Mutating a nanobody against a DUF3343 domain-containing protein

The target is a DUF3343 domain-containing protein from Candidatus Avoscillospira.

Target sequence: MYDYYFTFRSMTQAQRAVGVLQQAAIYAVLERTPRAISPQGCGYAVKVLRGDVYRAANALRSALVFYEKCYQFSPGGRAKEVFP

Starting nanobody, numbered sequentially along its chain: QVQLQESGGGLVQAGGSLRLSCAASGHLSSIGMMGWFRQAPGKEREFVGAISVDGGGTSYADSVKDRFTISRDNAKNTVYLEMNNLKPEDTAVYYCAAFRRGYAFLNGGEGNAYWGQGTQVTVSS

This is the structural model for those sequences.
Amino acid sequence: MYDYYFTFRSMTQAQRAVGVLQQAAIYAVLERTPRAISPQGCGYAVKVLRGDVYRAANALRSALVFYEKCYQFSPGGRAKEVFP
Amino acid sequence: QVQLQESGGGLVQAGGSLRLSCAASGHLSSIGMMGWFRQAPGKEREFVGAISVDGGGTSYADSVKDRFTISRDNAKNTVYLEMNNLKPEDTAVYYCAAFRRGYAFLNGGEGNAYWGQGTQVTVSS
Repeated sequence: MYDYYFTFRSMTQAQRAVGVLQQAAIYAVLERTPRAISPQGCGYAVKVLRGDVYRAANALRSALVFYEKCYQFSPGGRAKEVFP
Repeated sequence: QVQLQESGGGLVQAGGSLRLSCAASGHLSSIGMMGWFRQAPGKEREFVGAISVDGGGTSYADSVKDRFTISRDNAKNTVYLEMNNLKPEDTAVYYCAAFRRGYAFLNGGEGNAYWGQGTQVTVSS
């Protein structure tokens, strides 16, 4: 089961993203950016379910909420940038 | 303050159906999403599904997609979980949750949500 993360520079931007996703009924969890993506522990990420990743990206785009990057996490903890 | 009361749990045979209800009361204007979580013995609480209070739709965990349906009666401030084709793996305490607008889960999100007391669902094989 893959997890998907949208990354943000600040908690304020990540919280705005969660608000947009909540309005679309997309379950989203705000976390510190995983160390596999940011070894220095900087930034925030919003995790969504695999089945919601495209709908989430569309909702954020429509609300003009800009994330930095989107990553797919495999079960082994490997991160791969994706472009939904 | 928001209070949530679940009902409708019980014992059912595999392949059967149940409908859970979650009645919400209190300061509901601050709530943007409601949903269901479950916790089986010895496991962490896991997401089941959610519904937007503003008509934005629903979201489901992969394990219950196509078997469970969430709906909401806005006039009664009640959210339902219709569970069909139940499996022994669905055995758990089911919790209703309500989430504040614009707030996110930190470390599992428990501090940003209101929770019900839970209702037991047991699916016998």

Every structure and binding effect described here is computed rather than measured.

How do the nanobody mutations p.Ser59Ile in CDR2 and p.Gly102Asp in CDR3 together change binding to the target?

Prediction: They erode binding. Neither the starting design nor this mutant docks reliably, so contacts cannot explain the decline. The starting design is kept.

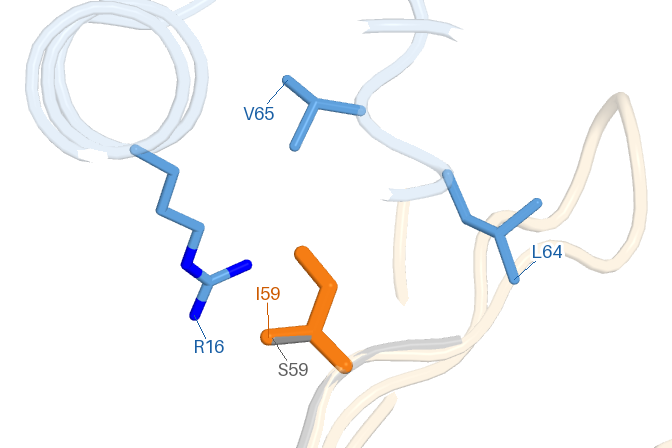
Close-up of p.Ser59Ile, with the old binder laid onto the new pose, the old side chain gray, the new one orange, and target Arg16, Leu64 and Val65 blue. Throughout, dashed lines are the polar contacts of just the one model drawn; the text follows the consensus of the predictions, so the two can differ.

Is the mutant with p.Ser52Ala in CDR2 and p.Arg101Lys in CDR3 an improvement over the starting design?

Prediction: No, it is on par. Removing a hydroxyl and swapping one positive side chain for another leaves the binding mode unresolved. Neither mutation is kept.

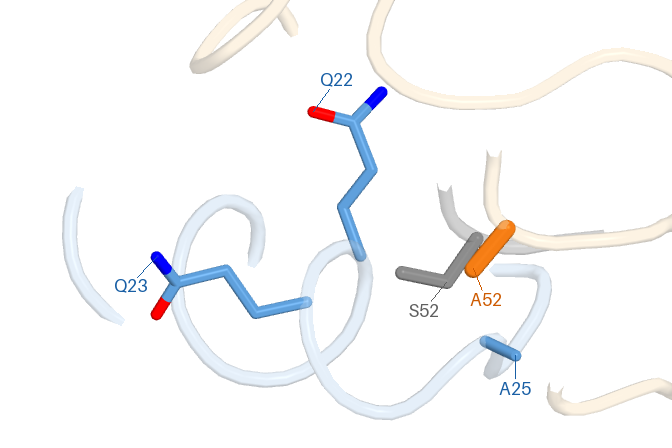
Close-up of p.Ser52Ala with target Gln22, Gln23 and Ala25.

How does p.Ser52Glu fare against the starting design?

Prediction: It probably underperforms. Glutamate adds length and negative charge to CDR2, but without a dependable pose the cause stays unclear. Binder Ser52 remains.

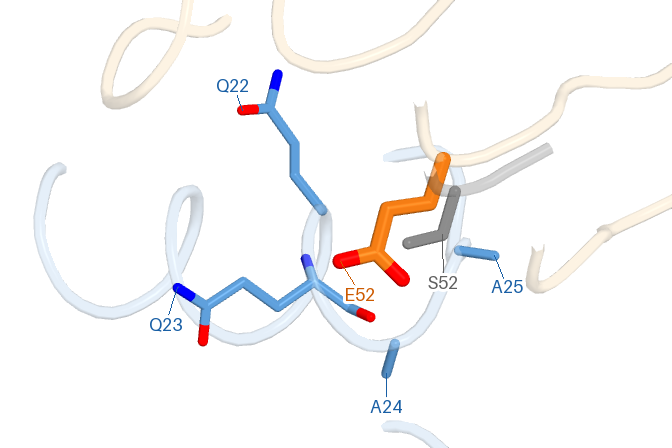
Close-up of p.Ser52Glu with target Gln22 through Ala25.

In what direction, if any, would p.Ser59Asn move binding?

Prediction: Sharply upward. The nanobody now settles into a well-defined pose. Its Asn59 hydrogen-bonds to the backbone of target Ala25 and to target Asp52 and Arg55, while resting against that same alanine and arginine. An amide both donates and accepts hydrogen bonds, which plausibly suits a site holding opposite charges. This mutant becomes the best design so far.

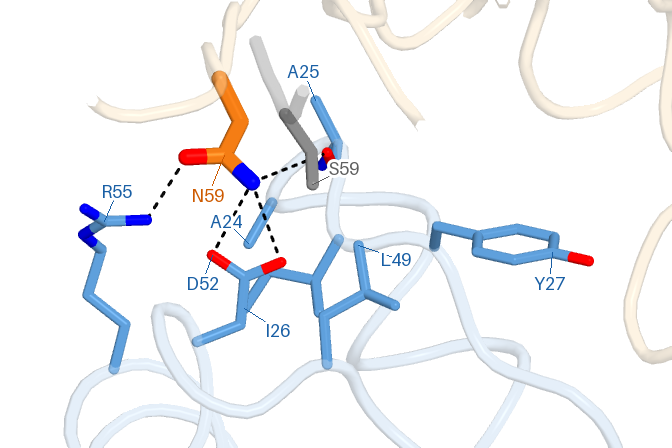
Close-up of p.Ser59Asn with target Ala25, Asp52, Arg55 and their neighbors.

What do p.Asn59Asp and the CDR3 mutation p.Arg100Glu together do to binding?

Prediction: They erode it severely. The pose becomes uncertain, leaving no sign of binder Asn59's network or the backbone hydrogen bond from binder Arg100 to target Gln22. Aspartate lacks the amide donor and might repel target Asp52, though the two mutations cannot be judged separately. Both are dropped.

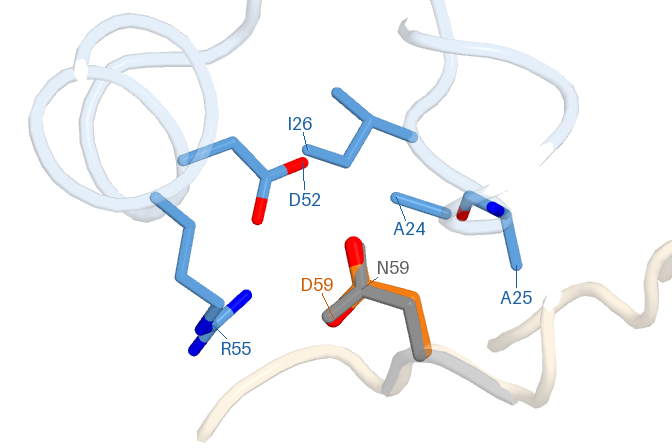
Close-up of p.Asn59Asp, laid onto the earlier design's pose, with target Ala25, Asp52 and Arg55.

Does combining p.Ala50Leu in CDR2 with p.Arg100Asn improve on the best design so far?

Prediction: No, it is a large step backward. Beforehand, binder Ala50 sits against target Ala25 and binder Arg100's backbone bonds to target Gln22; afterward, no reliable pose emerges. Leucine may crowd a tight spot, but either mutation could contribute.

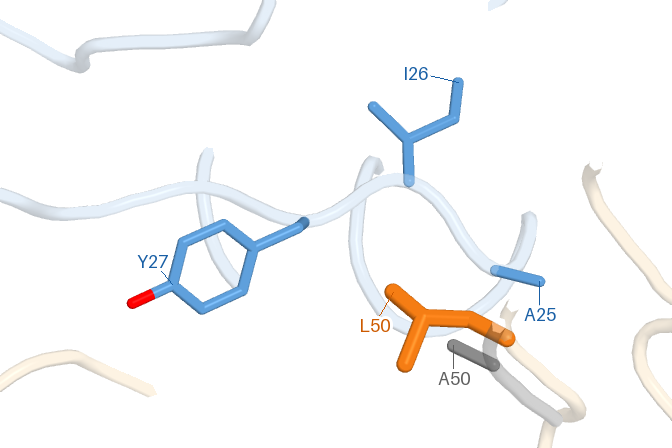
Close-up of p.Ala50Leu with target Ala25, Ile26 and Tyr27.

How does p.Arg100Ala alone compare with the best design so far?

Prediction: It probably matches it. Alanine keeps the backbone hydrogen bond to target Gln22, suggesting that the long, charged side chain adds little here. With nothing gained, the binder retains Arg100.

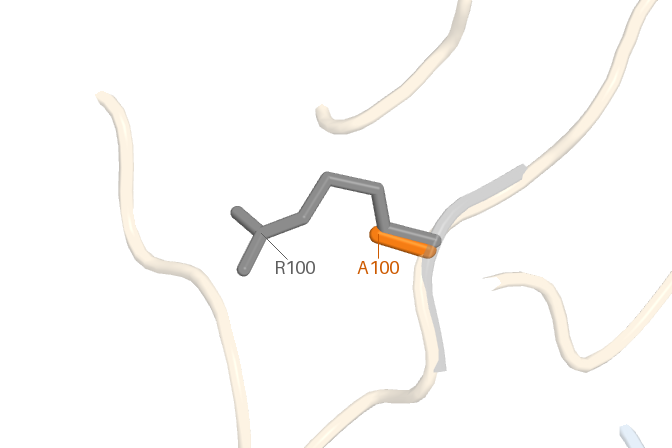
Close-up of p.Arg100Ala, with no target residue near enough to be drawn.

Which way, if at all, would p.Ile51Phe in CDR2 move binding?

Prediction: Downward. Both side chains only graze target Ala25, but over in CDR3, binder Phe105 loses its packing against target Arg32. The bulkier ring may disturb the loops indirectly, and the mutation is not kept.

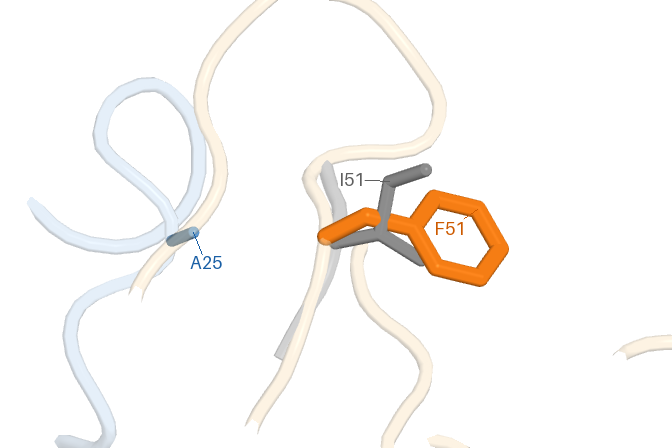
Close-up of p.Ile51Phe with target Ala25.

How does p.Ile51Thr change binding?

Prediction: It weakens binding. Threonine brushes target Ala25 much as isoleucine does, so the contacts offer no explanation. Since a larger residue and a smaller polar one both fare worse, binder Ile51 may help hold CDR2 in shape.

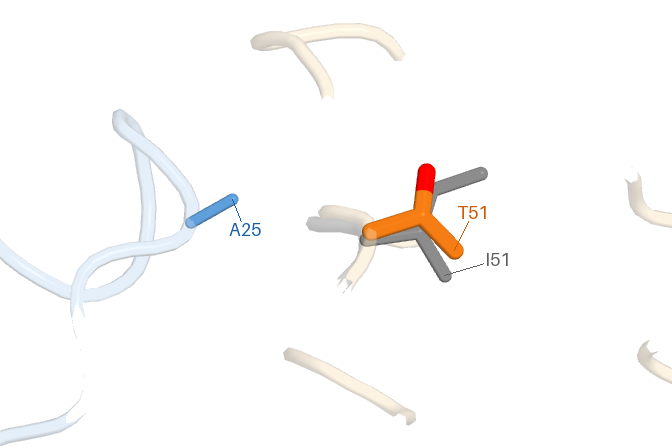
Close-up of p.Ile51Thr with target Ala25.

Is the CDR2 mutant carrying p.Ile51Asn and p.Thr58Tyr an improvement over the best design so far?

Prediction: No, it is a step backward. Both positions stay in marginal contact with target Ala25, and position 58 no longer skims target Ala24. Binder Ser52 gains a hydrogen bond to target Gln23's backbone and packing against target Ala25. However, binder Ala50 and Phe105 lose their packing against target Ala25 and Leu30, respectively, which may outweigh those gains.

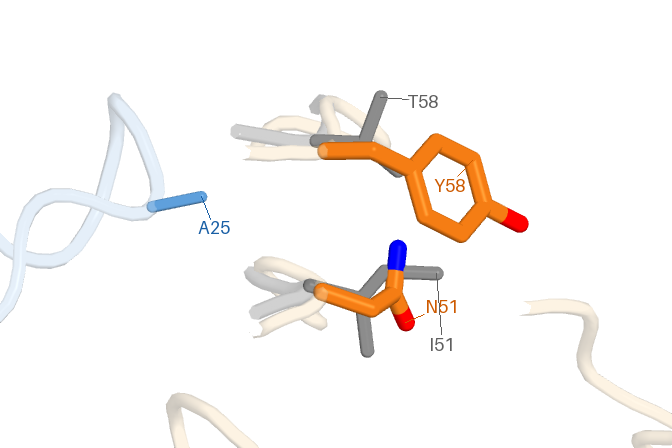
Close-up of p.Ile51Asn and p.Thr58Tyr with target Ala25.

How does p.Met33Tyr in CDR1 measure up to the best design so far?

Prediction: It probably falls far short. Binder Met33 lies against target Gln22, Ala25, Ile26 and Tyr27, whereas the tyrosine mutant cannot be placed with confidence. Flexible methionine likely follows this surface in a way that a broad, rigid ring cannot.

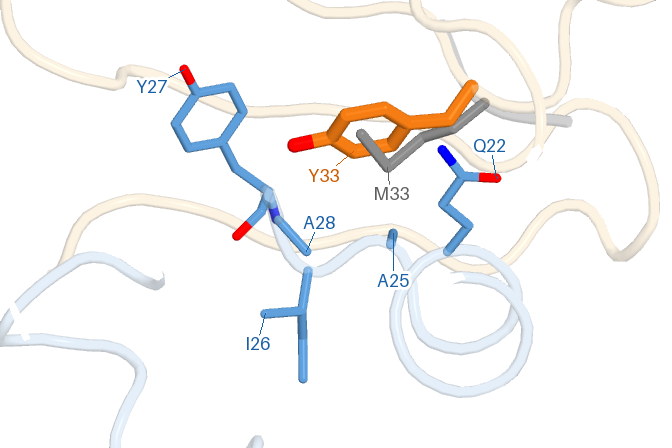
Close-up of p.Met33Tyr with target Gln22 and Ala25 through Ala28.

In what direction, if any, would the CDR3 pair p.Phe99Leu and p.Ala104His move binding?

Prediction: Downward. Leucine still meets target Tyr27, as phenylalanine does, but the binder's framework residue Phe47 loses its packing against that ring. Binder Ala104 lightly touches target Gln15 and Leu30, while histidine finds no steady partner. Thinner aromatic packing may be responsible, though neither mutation is tested alone.

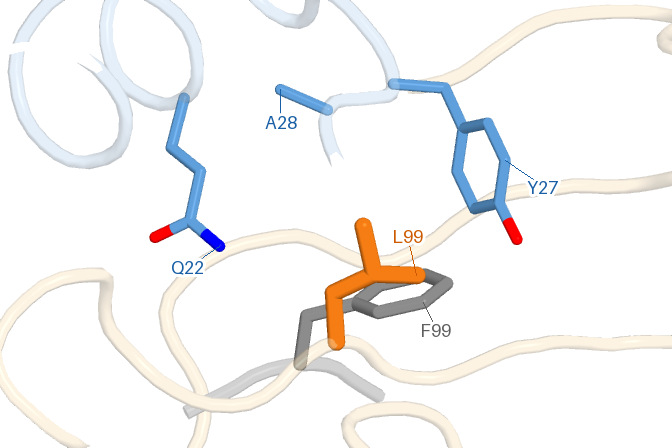
Close-up of p.Phe99Leu with target Gln22, Tyr27 and Ala28.

What does p.Gly102Gln do to binding?

Prediction: It boosts binding. Glycine's backbone hydrogen bond to target Gln22 disappears, and glutamine merely grazes target Gln15. The benefit seems to come through neighboring binder Tyr103, whose backbone now bonds to target Gln15. That tyrosine also nestles against target Leu30 and hydrogen-bonds to the leucine's backbone. Replacing flexible glycine may favor a better-fitting CDR3 shape. This mutant becomes the best design so far.

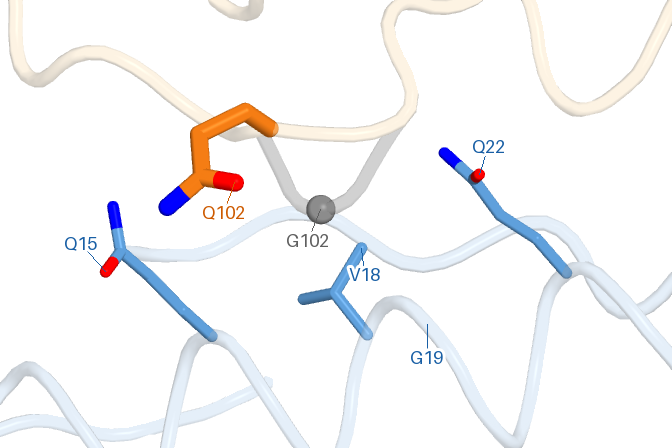
Close-up of p.Gly102Gln with target Gln15, Val18, Gly19 and Gln22.

Is the p.Asn59Met mutant an improvement over the best design so far?

Prediction: No, it is a major step backward. Methionine's largely nonpolar side chain cannot reproduce asparagine's hydrogen bonds to target Ala25, Asp52 and Arg55, which likely explains why the model no longer finds a dependable pose.

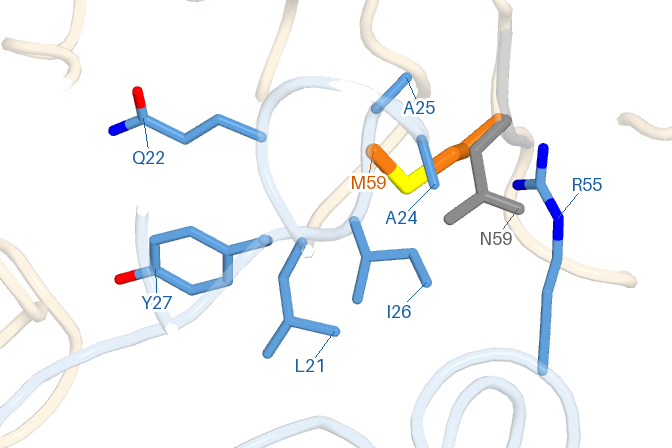
Close-up of p.Asn59Met, laid onto the earlier design's pose, with target Ala25, Arg55 and nearby residues.

How does p.Ala50Asp perform beside the best design so far?

Prediction: It probably underperforms by a wide margin. The contact between binder Ala50 and target Ala25 gives way to uncertain docking. Aspartate adds bulk and a charge that is costly to bury, so this spot appears to need something small, consistent with the earlier leucine-containing mutant.

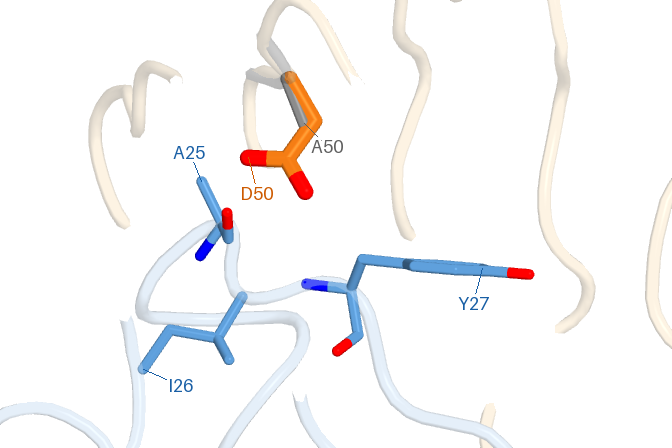
Close-up of p.Ala50Asp, laid onto the earlier design's pose, with target Ala25, Ile26 and Tyr27.

Which way, if at all, would p.Ser52Asn and p.Gly57Ile, both in CDR2, move binding?

Prediction: Upward. Binder Ile57 rests against target Ala24, whereas glycine only skims target Ala25. Binder Asn52 keeps serine's hydrogen bond to target Gln22's backbone and its packing against target Gln23, but drops the bond to the latter's backbone. Binder Tyr103 adds packing against target Val18 and shifts its hydrogen bond from the backbone of target Leu30 to that of Ala28. Added nonpolar contact may explain the gain, though neither mutation can be credited alone. Both are carried forward.

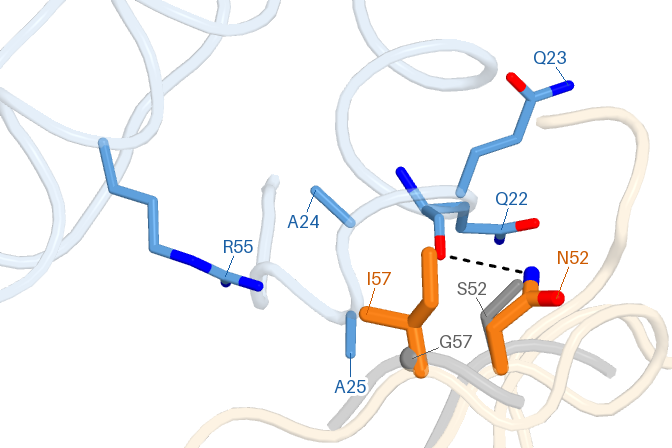
Close-up of p.Ser52Asn and p.Gly57Ile with target Gln22 through Ala25 and Arg55.

How do p.Tyr103Arg and p.Phe105Asn in CDR3 change binding?

Prediction: They erode it. Binder Tyr103 engages target Gln15, Val18, Ala28 and Leu30, but arginine holds no consistent contact. Binder Phe105 covers target Met11, Glu31 and Arg32, but asparagine just brushes target Leu30. Binder Gln102 gains a backbone hydrogen bond to target Gln22, and binder Leu106 settles against target Glu31 and Arg32, apparently too little to replace both rings.

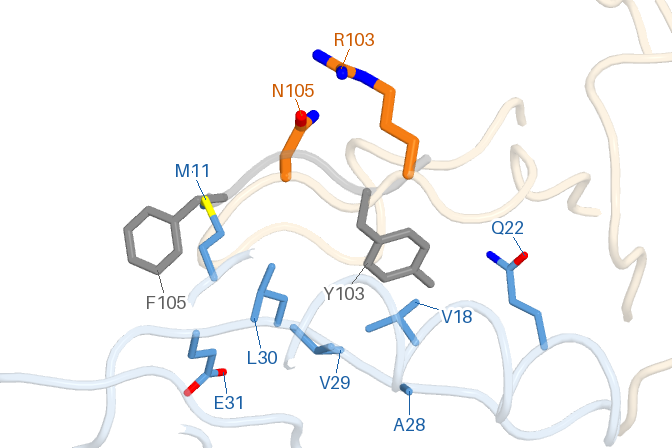
Close-up of p.Tyr103Arg and p.Phe105Asn with target residues including Met11, Val18, Ala28, Leu30 and Glu31.

Does p.Asn59Ser improve on the best design so far?

Prediction: No, it is a large step backward. Restoring serine leaves the pose unresolved even with the other retained mutations present. Its short hydroxyl side chain presumably cannot bridge target Ala25, Asp52 and Arg55 as asparagine does.

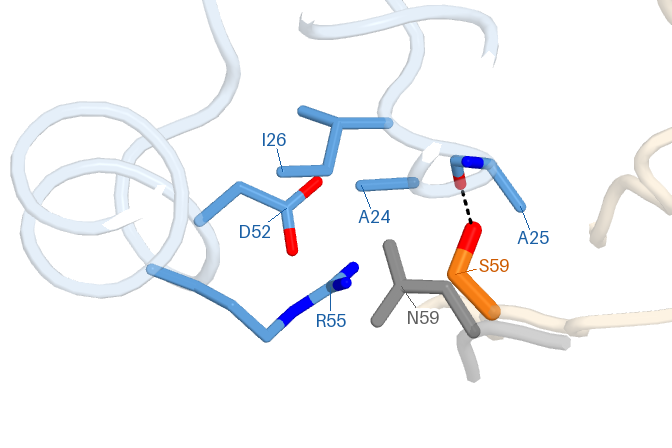
Close-up of p.Asn59Ser with target Ala25, Asp52, Arg55 and their neighbors.

The best design overall carries p.Ser52Asn, p.Gly57Ile, p.Ser59Asn and p.Gly102Gln. It has a confidently modelled interface and is predicted to bind far better than the starting nanobody.

Final sequence: QVQLQESGGGLVQAGGSLRLSCAASGHLSSIGMMGWFRQAPGKEREFVGAINVDGGITNYADSVKDRFTISRDNAKNTVYLEMNNLKPEDTAVYYCAAFRRQYAFLNGGEGNAYWGQGTQVTVSS

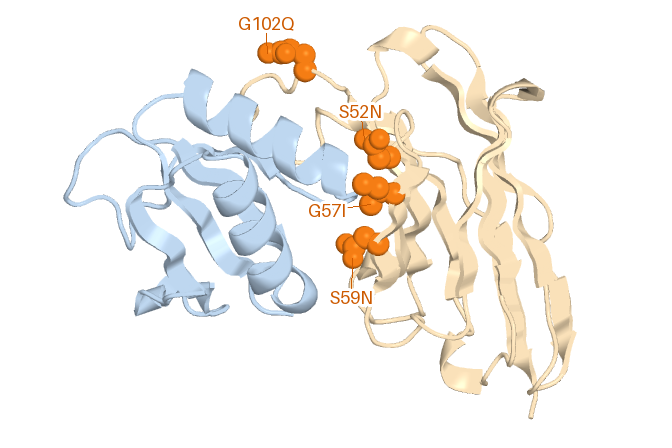
The whole final complex, with the target pale blue, the binder pale orange and the side chains that differ from the start as orange spheres.

The predictions favor a binder that closely fits the target's Gln22 to Ala28 stretch, where a helix runs into a loop. The clearest preference is asparagine at binder position 59, linking target Ala25, Asp52 and Arg55. Around it, they favor the binder's small Ala50, flexible Met33 and, as a pair, polar Asn52 and nonpolar Ile57. Aromatic rings complete the modelled interface: binder Phe37, Phe47 and Phe99 gather around target Tyr27, binder Tyr103 meets target Val18 and Leu30, and binder Phe105 reaches target Met11, Glu31 and Arg32. Binder position 100 contributes through its backbone and tolerates alanine.

In the binder, the predictions argue against serine or methionine at 59, aspartate and possibly any bulky residue at 50, tyrosine at 33, and exchanging the rings at both 103 and 105 for polar side chains. They also favor leaving Ile51 alone, even though it hardly meets the target.